Minibinder design against a putative polyhydroxyalkanoic acid system protein

The target was a putative polyhydroxyalkanoic acid system protein from Atopomonas, or possibly one domain of it.

Target sequence: MAIRIERDHALGLDEARNRAEQLAAKLAQKFDVRYRWEGNTLQFKRSGVDGKIDVAEHRIALFMSLGLMLAPLAGTIRGEIEKTLDQWLEE

Starting binder, 87 residues: HHQSEEDEEEVLRYFLEFLIAKQFIKEMVENGDFDNEEDVEAFKKALQAAIEELKGHDNEEIKNLADQAEKFLEEFLELIKKKKKKQ

Backbone model:
């Protein structure tokens, strides 16, 4: 099961990276995942979750793959991420 | 070929995923994430599909997990019924 979310933004690269790391930190705390930067991409992994956040000057793209038993949660996880991104980008 | 240690790791991963899913689903019900009947039906279908995939494995421990997931689906539906009656 895969979640893909993309948004345009006018935050600039540095602020977009800060916001992406805040989202990754929330996911890490809630789901006990680990994350690391690889260039402008946050990679995060744990058993059952494999994801990344690509950060660019005017765009953020999130991809997340969920394991079989976590797939039923995909809709709610997607909704929470979209809500968080929309709030950031409407500010 | 066959590596029982790799099979045990796969089984452990499925069990851990299931335990995590159960905790999140209980929180989501309490938070109202399943008040809409369309969301309940979507979750039911997705969990049933996961259960059918688990049953396709030729492994007794994975089949046992599938049975536990079926019990959890029944518990979820009962929890939704109880919440609707109290609203």
């Amino acid at each position: 099961m895969a979640i893909r979310i993309e948004r345009d933004h006018a935050l600039g690269l540095d602020e977009a990276r800060n916001r992406a790391e805040q989202l990754a930190a929330k996911l890490a705390q809630k789901f006990d995942v680990r994350y690391r930067w690889e260039g402008n991409t946050l990679q995060f992994k744990r058993s059952g979750v494999d994801g990344k956040i690509d950060v660019a000057e005017h765009r953020i793209a999130l991809f997340m793959s969920l394991g079989l038993m976590l797939a039923p949660l995909a809709g709610t996880i997607r909704g929470e991420i979209e809500k968080t991104l929309d709030q950031w980008l409407e500010e | 070929h066959h590596q029982s240690e790799e099979d045990e790791e796969e089984v452990l991963r499925y069990f851990l995923e299931f335990l995590i899913a159960k905790q999140f689903i209980k929180e989501m019900v309490e938070n109202g994430d399943f008040d809409n009947e369309e969301d309940v039906e979507a979750f039911k279908k997705a969990l049933q599909a996961a259960i059918e995939e688990l049953k396709g494995h030729d492994n007794e421990e994975i089949k046992n997990l599938a049975d536990q997931a079926e019990k959890f689906l029944e518990e979820f539906l009962e929890l939704i019924k109880k919440k609707k009656k109290k609203q």

The site centred on the target's nonpolar helical residues L68, M69, L70, P72 and L73. Around them lay target K30, F31, T76, I77 and E80 in helices, R46 and V49 in strands, and S47, G48 and G67 in loops.

Each round mutated the template, meaning the best design so far. All structures, gains, losses and neutral results were computed, not measured. Below, residues belong to the binder unless marked as the target's.

Round 1 made F18Y in helix 1, where the phenylalanine rested against target M69. After this mutation, the binder was predicted to bind about as before, and the template was kept. The tyrosine variant could not be placed reliably, leaving the role of its hydroxyl unclear.

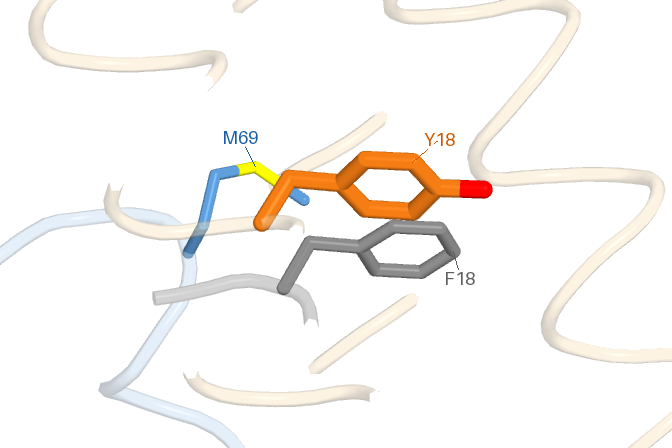
F18Y beside target M69, with the old side chain gray, the new one orange and target residues blue. The close-ups each come from a single predicted structure, whose polar contacts are dashed; some don't hold up in repeat predictions, and the text doesn't count them.

Round 2 paired Y14F and E17I in helix 1. Y14 touched target L68, while E17 lay against target G48, G67 and M69 and hydrogen-bonded to that methionine's backbone. Predicted affinity stood below the template's. No dependable pose emerged, but an isoleucine side chain cannot form that bond, which may have contributed.

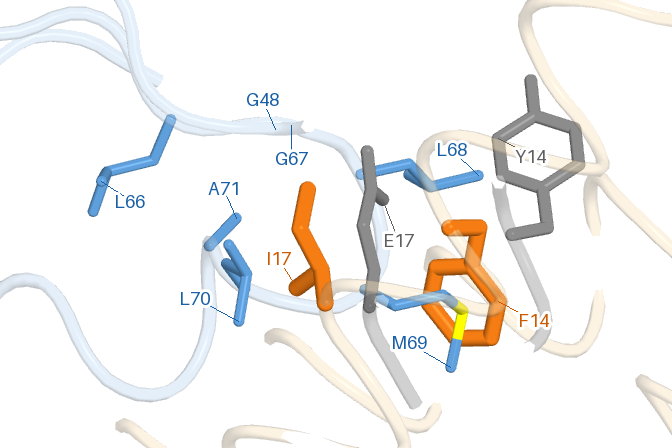
E17I and Y14F laid onto the template's pose, near target G48, G67, L68 and M69.

Round 3 tried A21W in helix 1, where the alanine only grazed target M69, L70 and L73. The takeaway was that modelled binding deteriorated. The binder's placement was uncertain; tryptophan may have been too bulky for a position so close to the target.

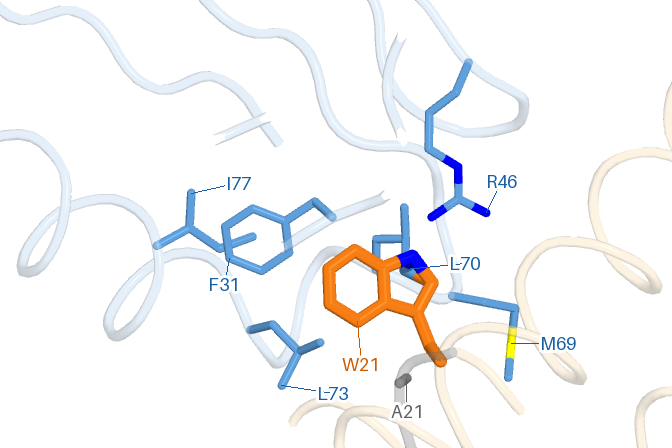
A21W among target F31, M69, L70 and L73.

Round 4 combined A21W with F18V and, in helix 2, A50M. A21 sat at the edge of contact, F18 met target M69, and A50 met target L68. Relative to the template, expected affinity was lowered. Without a trustworthy pose the causes could not be separated, though A21W had already been unfavorable alone.

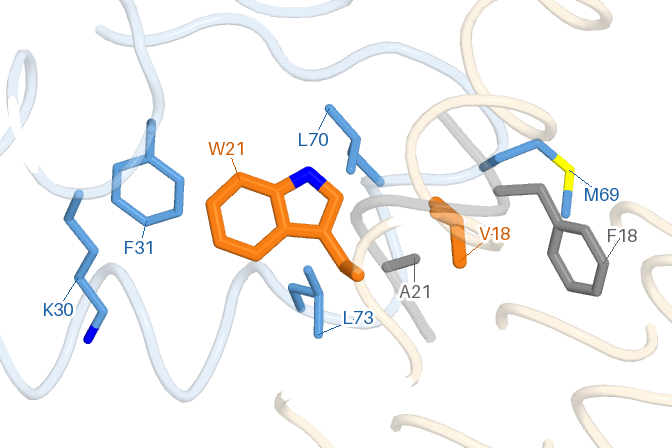
A21W and F18V laid onto the template's pose, near target M69, L70 and L73.

Round 5 made Y14L, E17D and E53K. Y14 and helix 2 residue E53 both touched target L68, and E17 bonded to the target backbone. Computed affinity after these mutations was reduced. No reliable structure was available to show why.

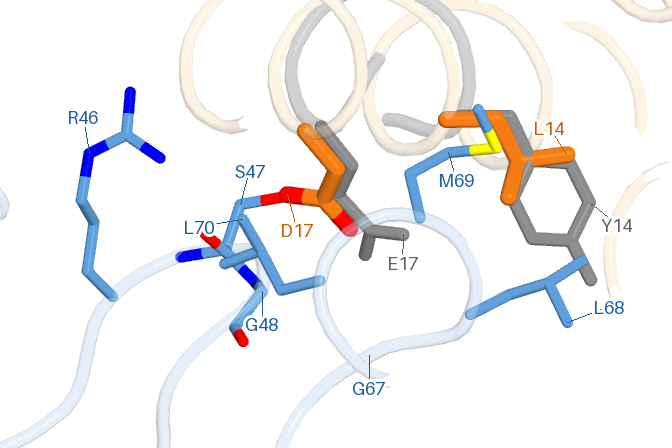
E17D and Y14L with target G48, G67, L68 and M69.

Round 6 tried Y14L and E17L, replacing the ring against target L68 and the carboxylate bonded to target M69. Afterwards, the binder was predicted to bind more loosely. Its pose was unresolved. Losing a polar group at position 17 was a plausible cost, but Y14 had changed too.

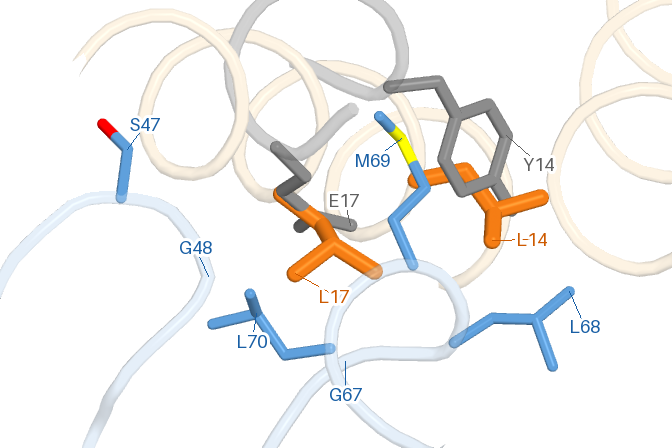
E17L and Y14L near target G48, G67, L68 and M69.

Round 7 combined R13K and M28F in helix 1 with L54F in helix 2. R13 brushed target S47, M28 contacted target L73 and T76, and L54 contacted target L68 and M69. Modelled affinity fell below the template's. With no credible pose, the loss could not be assigned to any one mutation.

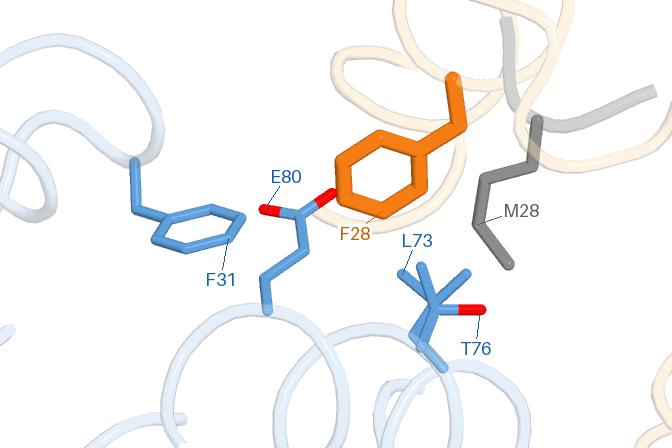
M28F with target F31, L73, T76 and E80.

Round 8 made A50V in helix 2, where the alanine touched only target L68. The upshot was that predicted binding improved, and this design became the template. Valine kept that contact and also reached target M69 and P72, so its extra methyl groups probably filled spare room on a nonpolar surface.

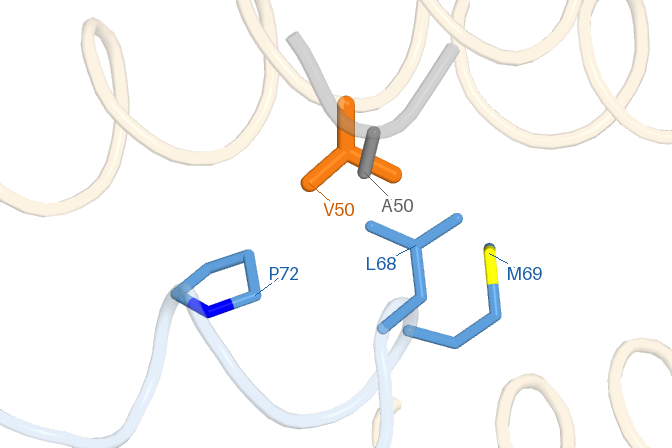
A50V with target L68, M69 and P72.

Round 9 took M28F alone, replacing the methionine against target L73 and T76. Relative to the template, computed affinity was raised, and the mutation was carried forward. The ring kept both partners and added target K30 and F31, probably burying more nonpolar surface. The loss in round 7 thus likely reflected the accompanying mutations or the earlier template.

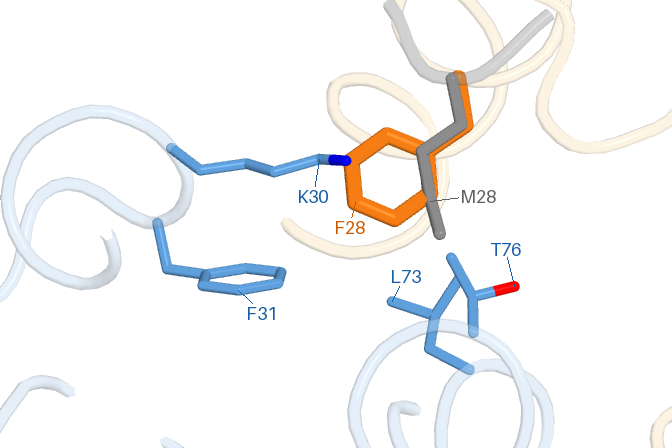
M28F with target K30, F31, L73 and T76.

Round 10 paired I20V and E27I in helix 1. I20 lay against target R46, S47 and L70, whereas E27 had no lasting contact. Predicted affinity was greatly improved, and both mutations entered the template.

V20 kept the same partners, and I27 settled against target K30 and F31. Nearby, A21 closed onto target L70, Q23 hydrogen-bonded to target R46, and F24 reached target V49, although F28 and D33 lost their interactions with target K30. The new hydrophobic contact and a closer fit around the smaller valine could both have helped; neither mutation was tested alone.

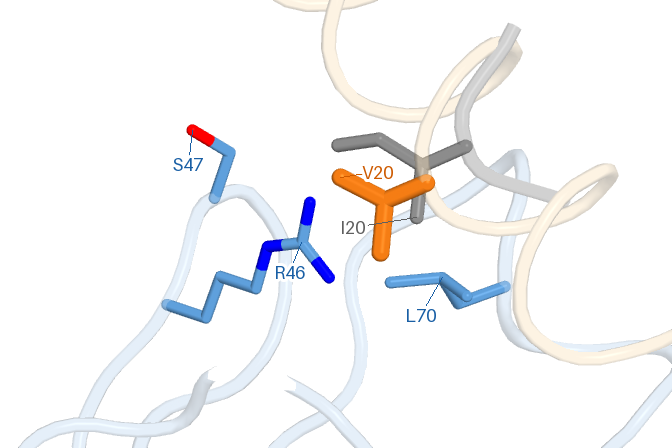
I20V with target R46, S47 and L70.

Round 11 made E17D. The glutamate lay along target G48, G67 and M69, and now bonded to the backbone of both target L68 and M69. After the mutation, the binder was expected to bind far more loosely. Aspartate still touched target M69 but bonded instead to target S47 and the backbone of target G48. I27 also lost target F31, and D33 lost its packing against target E80. Since charge was conserved, shorter reach was the likely problem.

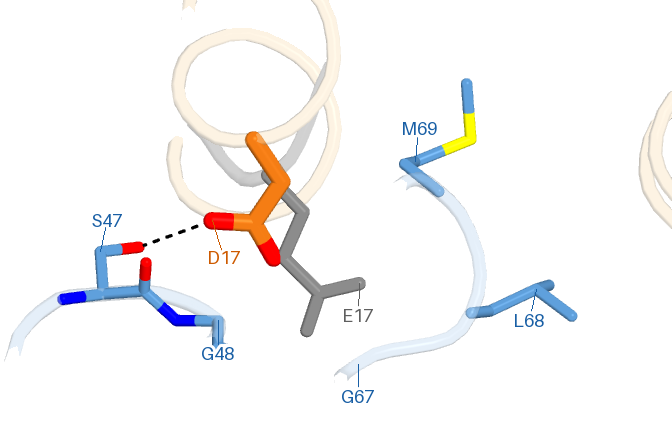
E17D with target S47, G48, L68 and M69.

Round 12 paired F24M and K26R in helix 1. F24 nestled among target F31, V49, L70 and L73, while K26 had no regular partner. Computed affinity stood far below the template's. Methionine gained target I77 but gave up target V49 and L70, and I27 parted from target F31. A flexible chain probably filled this space less well than a broad ring.

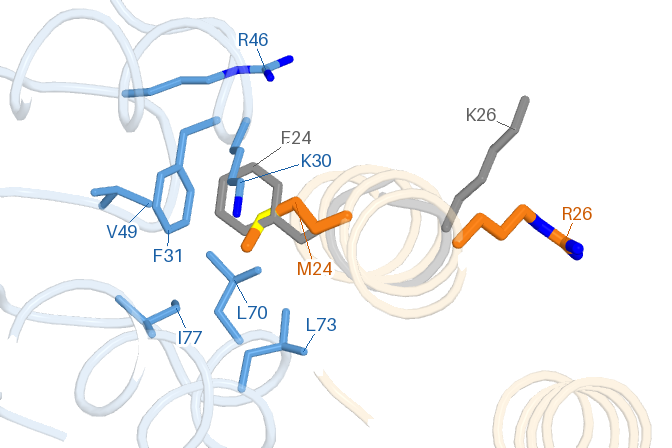
F24M and K26R with target F31, V49, L70, L73 and I77.

Round 13 combined F24M, in that same hydrophobic cluster, with D7N, at a helix 1 position lacking steady contact. The takeaway was that predicted binding deteriorated sharply. M24 made the same exchanges and I27 again lost target F31, although F28 regained target K30. Two large losses with different companion mutations pointed to F24M as the likely cause.

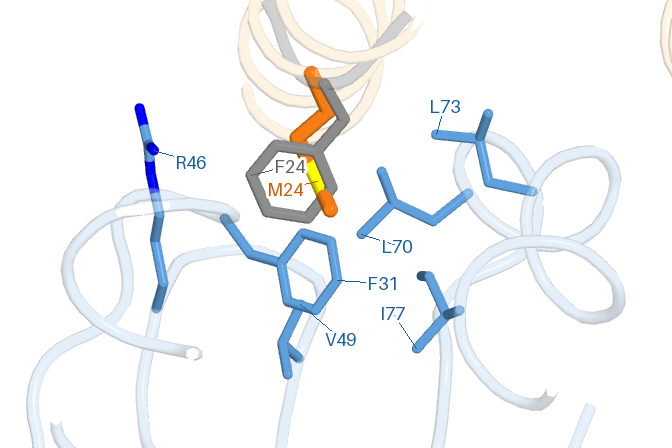
F24M with target F31, V49, L70, L73 and I77.

Round 14 made E17Q and D33E. E17 held the backbone of target L68 and M69, and loop residue D33 touched target T76 and the like-charged target E80. Relative to the template, modelled affinity was lowered. Both new residues kept the old contacts, so these did not explain the decline.

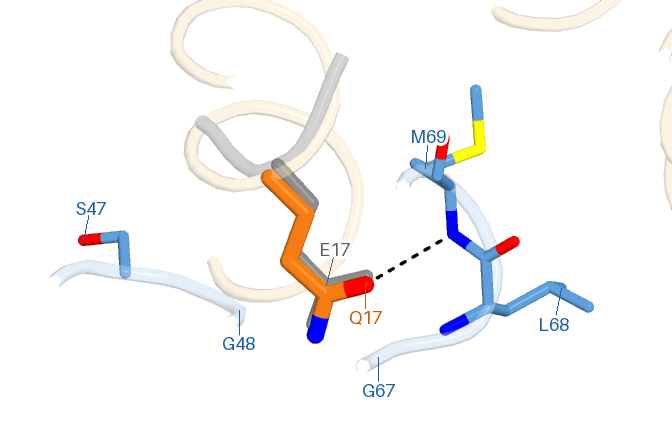
E17Q with target G48, G67, L68 and M69.

Round 15 combined E17D, E30A and N31D in helix 1. E17 bonded to the target backbone, E30 had no stable partner, and N31 skimmed target K30. Expected affinity was reduced. D31 formed a salt bridge with target K30, but D17 traded the backbone bonds for a bond to target S47, and Q23 released target R46. Given round 11, E17D probably outweighed any benefit from the others.

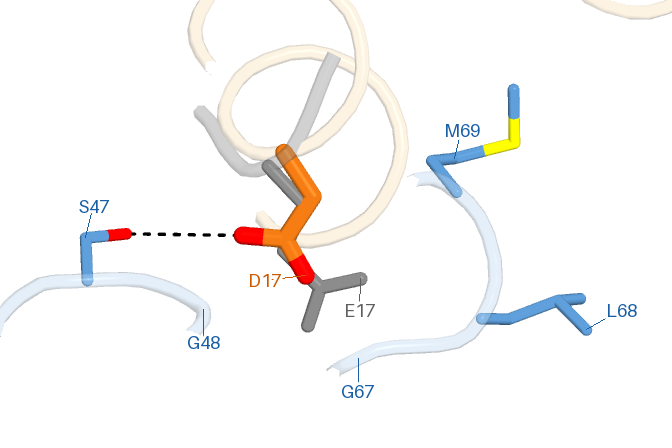
E17D near target S47, G48, L68 and M69.

Round 16 tried F24L, replacing the ring among target F31, V49, L70 and L73. Afterwards, the binder was predicted to bind less tightly. Leucine picked up target K30 but, like methionine, missed target V49 and L70. V20 also lost target R46, and A21 lost target L70. Hydrophobicity alone seemed insufficient without the ring's size and shape.

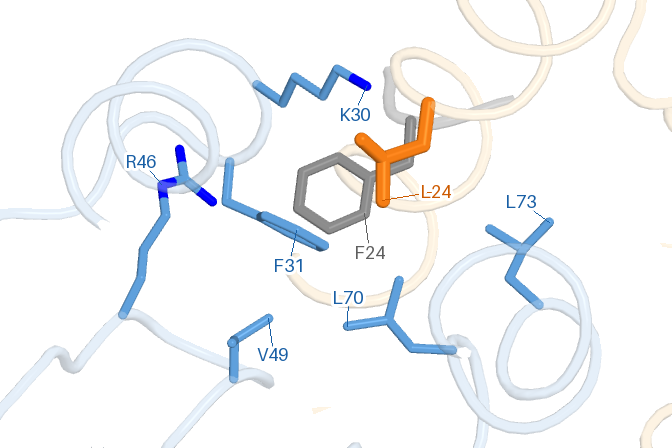
F24L with target K30, F31, V49, L70 and L73.

Round 17 made I25V and N31D in helix 1 and K86A in helix 3. I25 touched target L73, N31 lightly met target K30, and K86 had no persistent contact. Computed affinity stood above the template's, and all three mutations were kept. V25 still touched target L73, A86 remained uninvolved, and D31 formed a salt bridge with target K30. That charge pair was a plausible contributor, though it was never isolated.

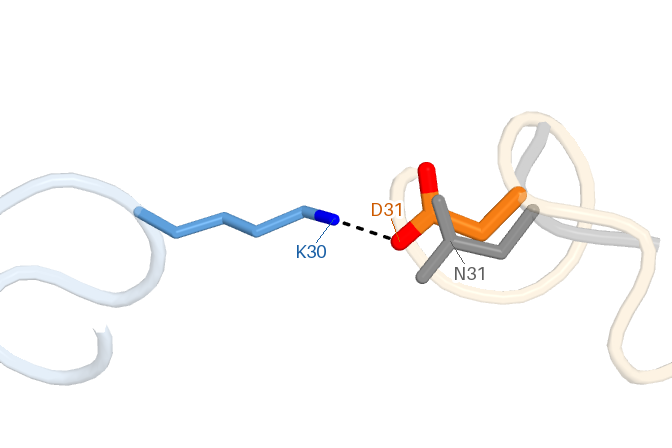
N31D with target K30.

Round 18 combined E17D, A21L and Q23E in helix 1. E17 bonded to the backbone of target L68, A21 touched target L70, and Q23 hydrogen-bonded to target R46. The upshot was that modelled binding deteriorated greatly.

L21 reached target L70 and L73, E23 and D33 formed salt bridges with target R46 and K30 respectively, and F24 and F28 gained contacts. However, D17 retained only its packing against target M69, and I27 lost target F31. The added contacts apparently could not offset the shorter side chain at 17, and crowding at 21 may also have mattered.

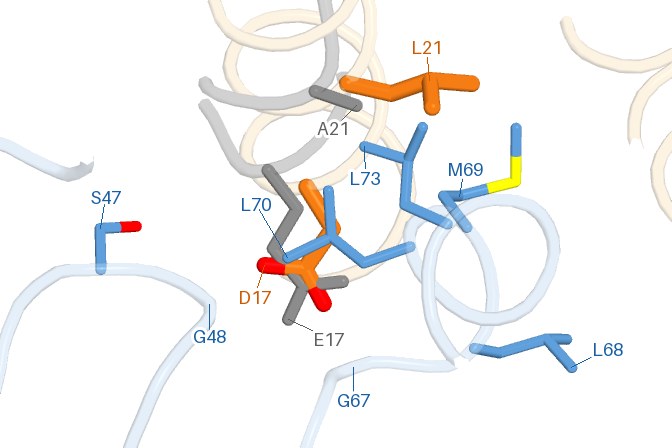
E17D and A21L with target G48, L68, M69, L70 and L73.

Round 19 made L16A, A46L and L65V, in helices 1, 2 and 3 respectively. A46 rested on target P72, while L16 grazed target S47 and L65 grazed target M69. Predicted affinity was greatly reduced, and no reliable pose was found. Leucine might have crowded the target proline, or trimming the other two side chains might have loosened the binder's fold.

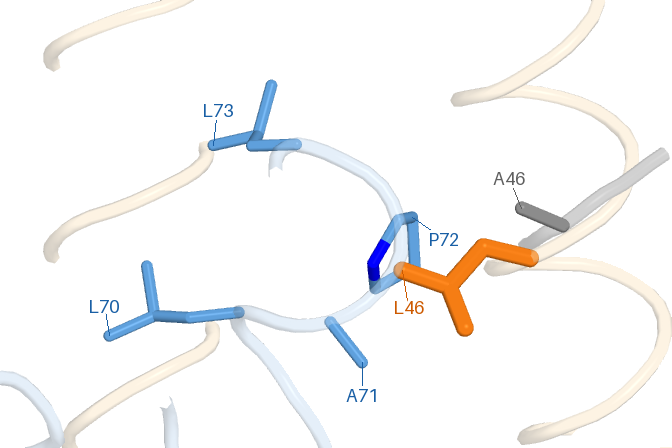
A46L laid onto the template's pose, near target L70, A71, P72 and L73.

The best design overall came from round 17 and was predicted to bind far better than the start. It carried I20V, I25V, E27I, M28F, N31D, A50V and K86A, and its interface was modelled with confidence.

Final sequence: HHQSEEDEEEVLRYFLEFLVAKQFVKIFVEDGDFDNEEDVEAFKKALQAVIEELKGHDNEEIKNLADQAEKFLEEFLELIKKKKKAQ

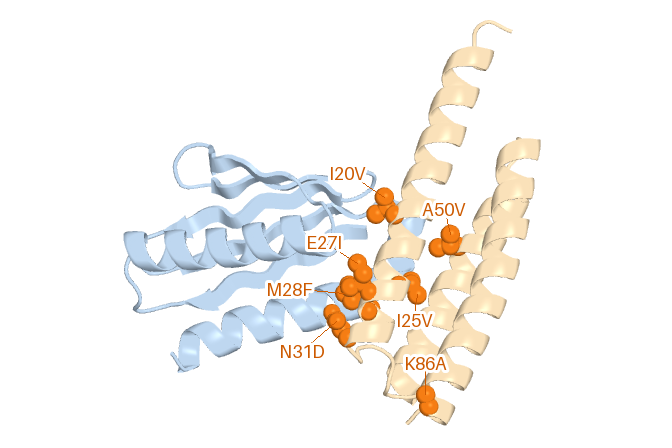
The whole final complex, with the target pale blue, the binder pale orange and side chains that differ from the start as orange spheres.

Overall, the predictions favored a closely fitted hydrophobic face with polar contacts at its edges. On helix 1, that meant phenylalanines at 24 and 28 against target F31 and L73, with F24 also reaching target V49 and L70. Valine at 20 and isoleucine at 27 were favored as a pair, with a small alanine retained at 21. On helix 2, valine at 50 spanned target L68, M69 and P72. Y14, F18, F43, A46, L47 and L54 supplied further nonpolar packing around those three target residues.

Among polar positions, the predictions favored glutamate at 17, long enough to reach the backbone around target L68. Q23 beside target R46 and D31 beside target K30 belonged to the best interface, though their separate effects were unknown. The predictions argued against aspartate at 17, tryptophan at 21, and methionine or leucine at 24, and suggested that extra salt bridges would not make up for shortening E17.